Student: What are we starting from?

Tutor: An antibody Fv modelled against a putative gamma-glutamylcyclotransferase from Leotiomycetes. All structures and effects here come from computation, not experiment.

The target: MDSFSGSSSAAKIVDDDNKKQIYSPPTGKPPSDHKANRNIMLEKFQANAKPSLGQYTYIPKPFFFYGSLTDPQRLQEVLQLPTPPALKPARVKSYKIMLWGQYPALVDGPTNSYVDGMACVVETEKQQEMLEHYETTVYSVEGIRITIEGEEVAGRTFMWAGDPTELMGGTWSLEEWENGVEEEMASHFRALED

The starting design: VH: QVQLKESGPGLVAPSQSLSITCTVSGFSLSLSLVHWVRQPPGKGLEWLGIIMIPGPTLYDSALMSRLSISKDNSKSQVFLKMNSLQSTDTAMYYCASSVLTPEEFENYWGQGTLVTVSA VL: DVLMTQTPLSLPVSLGDQASISCRSSQINQHKNQKNYLEWYLQKPGQSPKLLIYKVSNRFSGVPDRFSGSGSGTDFTLKISGVEAEDLGVYYCFQELGTKYTFGGGTQLEIK

Student: How does it sit?

Tutor: Numbering runs sequentially along each chain. Heavy Leu100 in CDR-H3 lies against the target helix bearing Lys126, Glu129, Met130 and His133. CDR-H1 meets target Glu77 and Gln80, CDR-H2 covers target Trp100, Tyr103 and Tyr134, and the light chain gathers around target Thr137.

Student: Would ordering heavy Thr101 to Glu with light Ile28 to Lys give me a better binder?

Tutor: No, a far worse one is predicted. Heavy Thr101 had a backbone hydrogen bond to target Lys126, while light Ile28 had no stable contact. With both new charges, the complex cannot be placed reliably, so neither can be singled out.

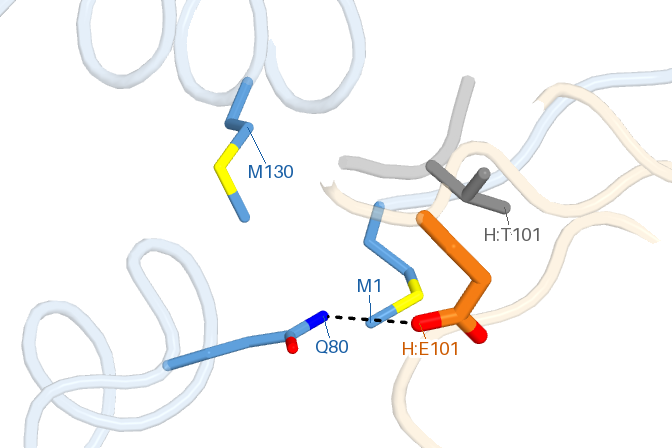
Heavy Thr101 to Glu near target Gln80 and Met130, with the old side chain gray, the new orange and the target blue. Each close-up shows one of several predicted models, with close polar atoms joined by dashes; the text follows the consensus of the predictions, so the two can differ.

Student: How would heavy Leu33 to Pro, heavy Leu100 to Ser and light Gly98 to Ser change the interaction?

Tutor: The prediction is little change. Pro33 still touches target His133, and light Ser98 keeps the backbone bond to target Thr137. The small Ser100 gives up most of leucine's helix packing but gains a backbone bond to target Gln80, perhaps compensating.

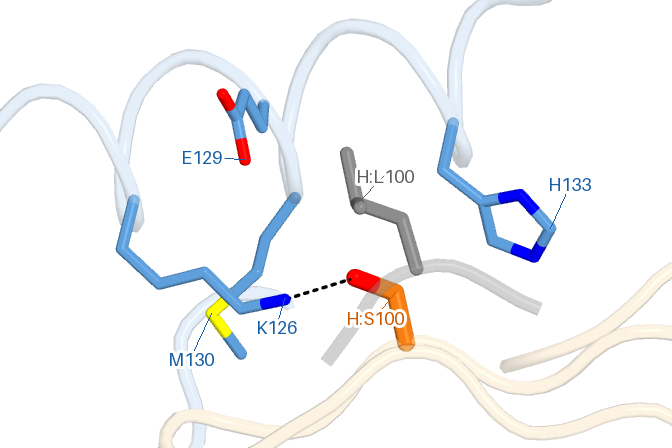
Heavy Leu100 to Ser beside target Lys126, Glu129, Met130 and His133.

Student: Is heavy Pro54 to Ala likely to make the binder stickier?

Tutor: Yes, it is predicted to be far stickier, and this becomes the working design. The CDR-H2 proline touched target Tyr134 and Trp177; alanine keeps only Tyr134. Contacts don't explain the gain, but removing the rigid ring may let the loop settle as the pose shifts.

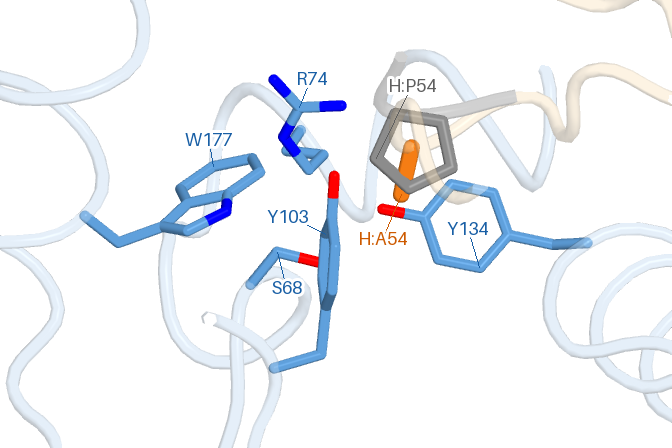
Heavy Pro54 to Ala near target Tyr103, Tyr134 and Trp177.

Student: Could light Gly98 to His boost binding?

Tutor: No, predicted binding stays level. This CDR-L3 glycine now only grazes target Thr137. Histidine bonds to the backbone of target Ala161, without evident benefit.

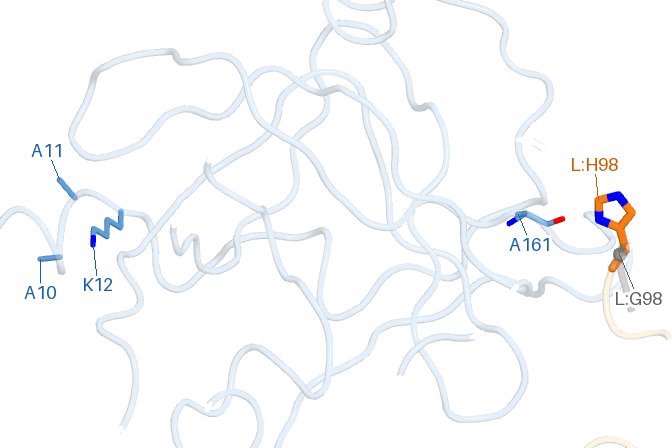
Light Gly98 to His near target Ala11 and Ala161.

Student: Would heavy Pro56 to Glu give me a better binder?

Tutor: No, a worse one is expected. Glutamate keeps proline's contacts with target Trp100 and Tyr103 and adds a backbone bond to Tyr103. Placing a charge against these aromatic rings may cost more than that bond returns.

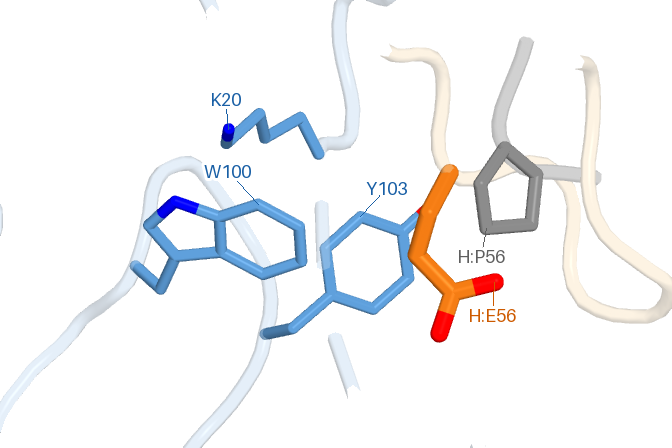
Heavy Pro56 to Glu beside target Trp100 and Tyr103.

Student: What would heavy Ser30 to Lys, heavy Leu100 to Phe and light Thr99 to Val do?

Tutor: They are predicted to weaken the interaction. Lys30 turns a hydrogen bond with target Glu77 into a salt bridge, but neighboring heavy Leu31 loses its contact there. Phe100 covers the helix yet lacks the backbone bond to target Gln80 that leucine has in the working design. Light position 99 stays peripheral. The blame can't be assigned to one edit.

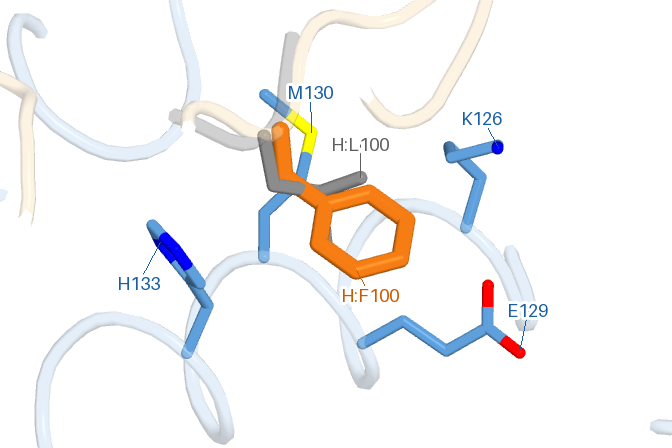
Heavy Leu100 to Phe against target Lys126, Glu129, Met130 and His133.

Student: Are heavy Pro56 to Ala, heavy Leu100 to Ile and light Lys32 to Asn likely to make it stickier?

Tutor: Yes, likely stickier, and all three enter the working design. Ala56 makes the backbone bond to target Tyr103 that glutamate made, without the charge. Ile100 keeps the bond to target Gln80 and extends its packing to Lys126. Light Asn32 lets go of target Ser140 and Ala161. In the shifted pose, light Lys55 pairs with target Glu129, while heavy Ser30 loses its bond to Glu77. The credit belongs to the set.

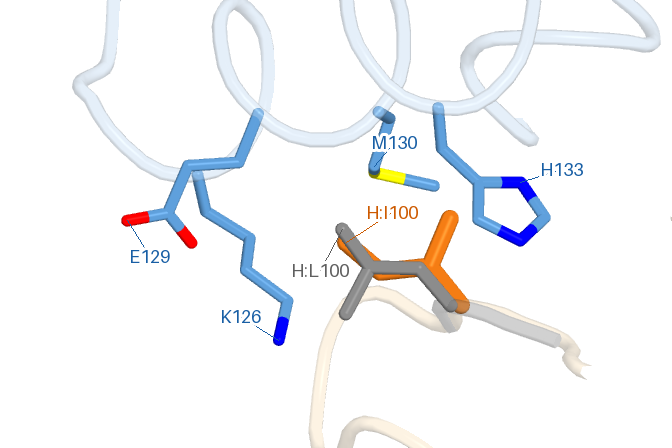
Heavy Leu100 to Ile against target Lys126, Glu129, Met130 and His133.

Student: Could light Tyr37 to Thr boost binding?

Tutor: No, it likely stays level. Both side chains rest on target Thr137, so the ring seems dispensable. Neighboring CDR-L1 residues gain contacts, but light Lys35 loses its salt bridge to target Glu132.

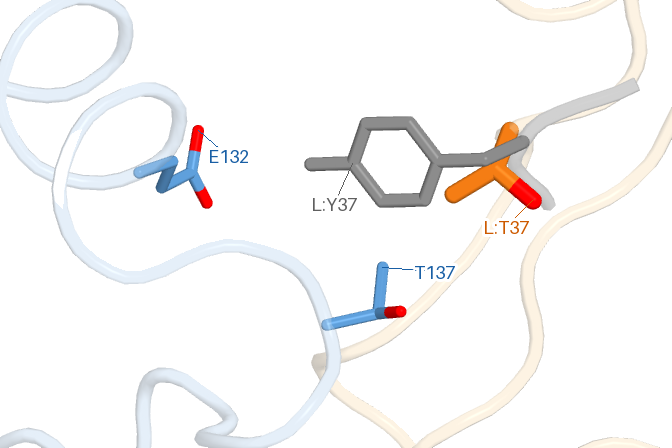
Light Tyr37 to Thr near target Glu132 and Thr137.

Student: Would heavy Ile100 to Arg with heavy Glu104 to Asp be worth ordering?

Tutor: No, the predicted binder is worse. Arginine pairs with target Glu129 but also approaches the positive Lys126, which may repel it. The backbone bonds from heavy positions 100 and 101 disappear. The shorter Asp104 also loses glutamate's faint touch on target Lys126.

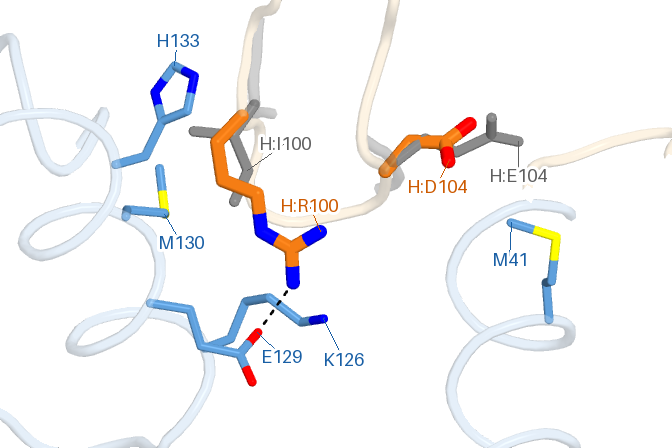
Heavy Ile100 to Arg and Glu104 to Asp near target Lys126 and Glu129, with the old binder overlaid on the new pose.

Student: How would heavy Leu33 to Phe, Ser98 to Asp and Ile100 to Leu change the interaction?

Tutor: They are expected to weaken it greatly. Phe33 keeps target His133 but loses Thr136. Ser98 bonded to target His133 through both backbone and side chain; aspartate keeps only the backbone bond. Leu100 loses target Gln80 and Lys126. Leucine served in earlier designs, so I suspect the added bulk or charge beside His133, though neither is isolated.

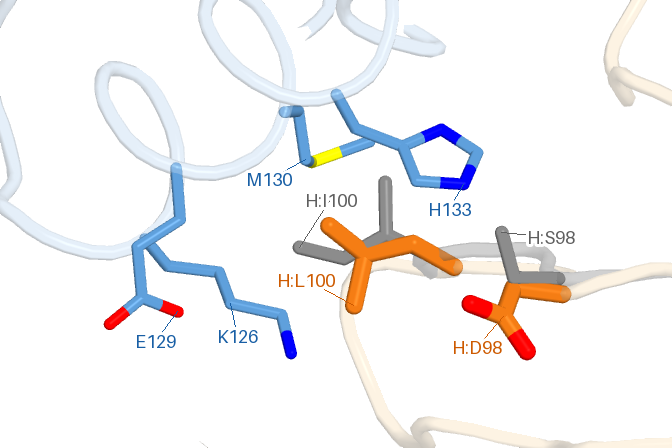
Heavy Ile100 to Leu and Ser98 to Asp near target Met130 and His133.

Student: Are heavy Tyr59 to Phe and light Glu96 to Met likely to make it stickier?

Tutor: Yes, stickier by prediction, and both join the working design. Heavy position 59 goes from no stable contact to brushing target Ser9, and light position 96 skims target Thr137 before and after. That explains little, though shedding a hydroxyl and a charge may make the interface's edge easier to bury.

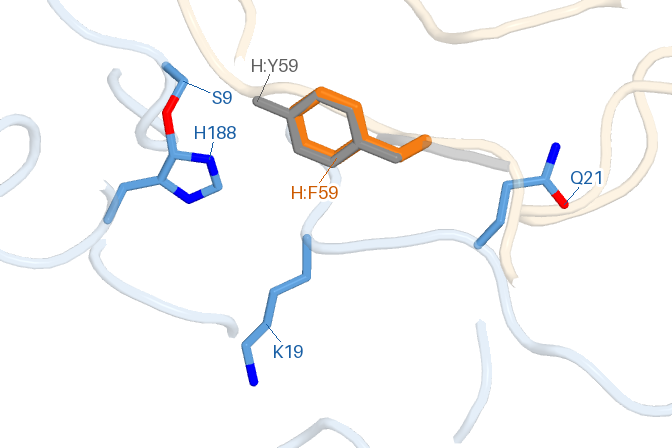
Heavy Tyr59 to Phe near target Ser9, with the old binder overlaid on the new pose.

Student: Could heavy Phe105 to Glu with light Gln27 to Pro boost binding?

Tutor: No, modelled binding stays level. Phe105 only grazed target Lys126 and His133; glutamate sits near the like-charged Glu129, with no clear net penalty. Light position 27 makes no lasting contact either way.

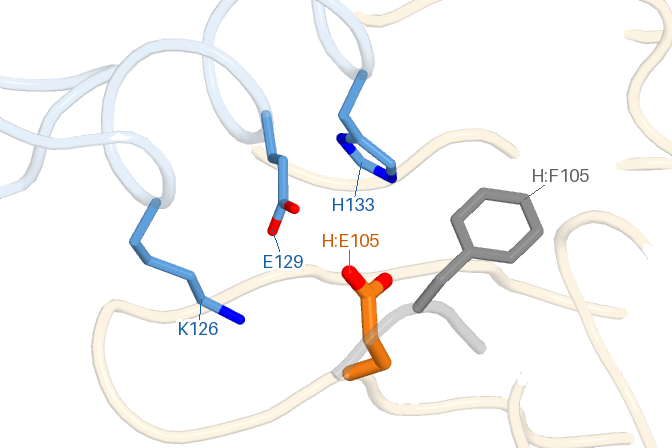
Heavy Phe105 to Glu near target Lys126, Glu129 and His133.

Student: Would heavy Met52 to Thr give me a better binder?

Tutor: No, an equivalent one is predicted. Methionine spans target Thr136 and Val138, while the shorter threonine reaches only Thr136. The extra reach seems optional.

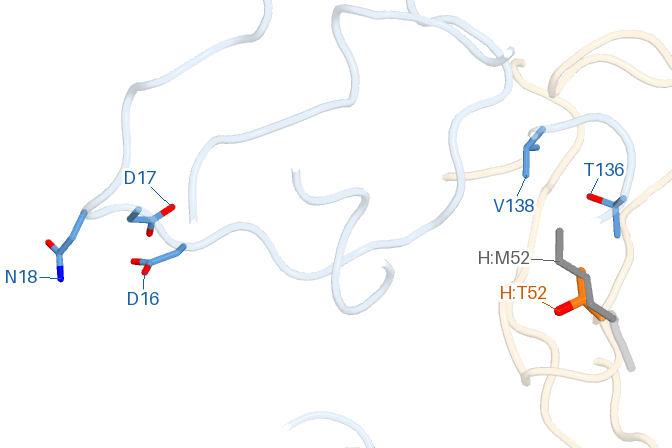
Heavy Met52 to Thr beside target Thr136 and Val138.

Student: What would heavy Thr57 to Asn, light Ile28 to Tyr and light Tyr37 to Ile do?

Tutor: They likely wouldn't change the interaction. Positions 57 and 28 have glancing contacts at most, before and after. Light Ile37 rests on target Thr137, as tyrosine and threonine did.

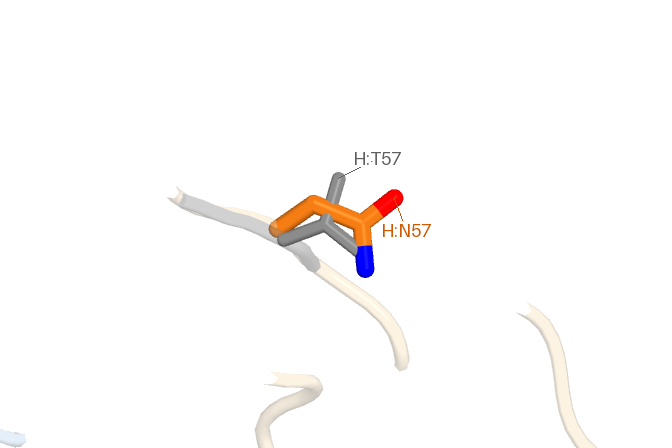
Heavy Thr57 to Asn, with the old binder overlaid on the new pose and no target residue close enough to draw.

Student: Is heavy Glu104 to Ser likely to make it stickier?

Tutor: No, likely unchanged. A faint contact with target Lys126 becomes a backbone hydrogen bond, so the acid appears unnecessary.

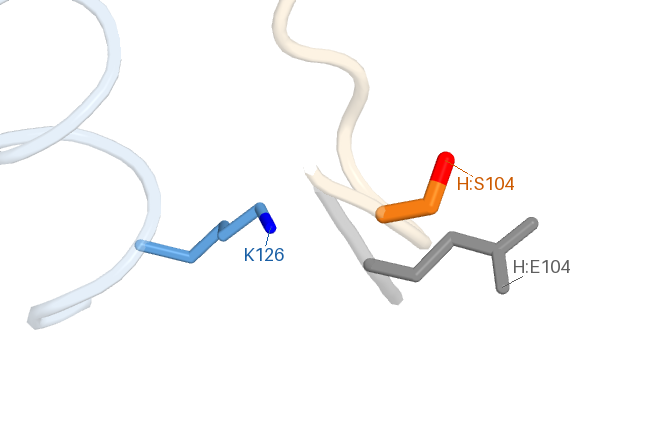
Heavy Glu104 to Ser beside target Lys126.

Student: Could heavy Phe105 to His boost binding?

Tutor: No, it is expected to stay level. Histidine loses phenylalanine's glancing contacts, and heavy Ile100 and Thr101 lose their hold on target Lys126. The contacts don't show why that costs nothing.

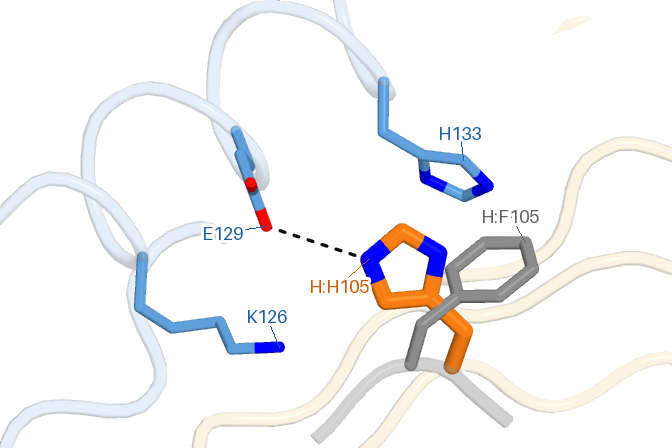
Heavy Phe105 to His near target Lys126, Glu129 and His133.

Student: Which design comes out best?

Tutor: The one carrying heavy Ala54, Ala56, Phe59 and Ile100 with light Asn32 and Met96. It is predicted to bind far better than the start, with a confidently modelled interface.

Its sequence: VH: QVQLKESGPGLVAPSQSLSITCTVSGFSLSLSLVHWVRQPPGKGLEWLGIIMIAGATLFDSALMSRLSISKDNSKSQVFLKMNSLQSTDTAMYYCASSVITPEEFENYWGQGTLVTVSA VL: DVLMTQTPLSLPVSLGDQASISCRSSQINQHNNQKNYLEWYLQKPGQSPKLLIYKVSNRFSGVPDRFSGSGSGTDFTLKISGVEAEDLGVYYCFQMLGTKYTFGGGTQLEIK

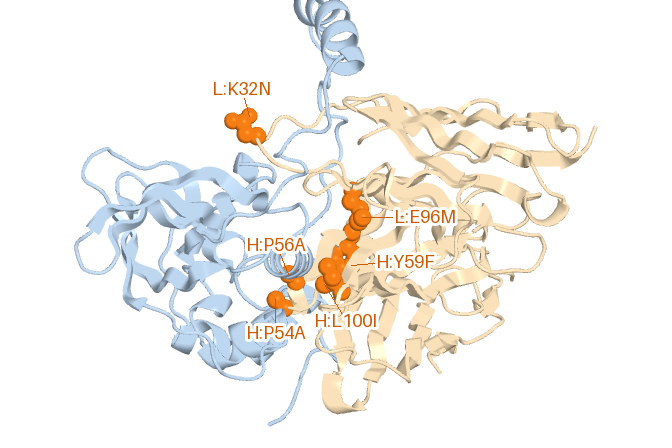
The final complex, with the target pale blue, the binder pale orange and the changed side chains as orange spheres.

Student: So what does this target want?

Tutor: The predictions favor small, uncharged residues at heavy 54 and 56 against target Tyr134 and Tyr103, with Ala54 the one gain traced to a single edit. On the target helix, they favor a branched hydrophobic residue at heavy 100, with heavy Leu33 and Ser98 at His133 and heavy Thr101 at Lys126. Light Lys35 and Lys55 meet target Glu132 and Glu129, while light 37 and heavy 52, 104 and 105 tolerate substitution.

Avoid glutamate at heavy 56, and be wary of charge at heavy 98, 100 and 101 or aromatic bulk at heavy 33 and 100, though those appeared only in combinations. An added salt bridge or hydrogen bond is no guarantee of better predicted binding.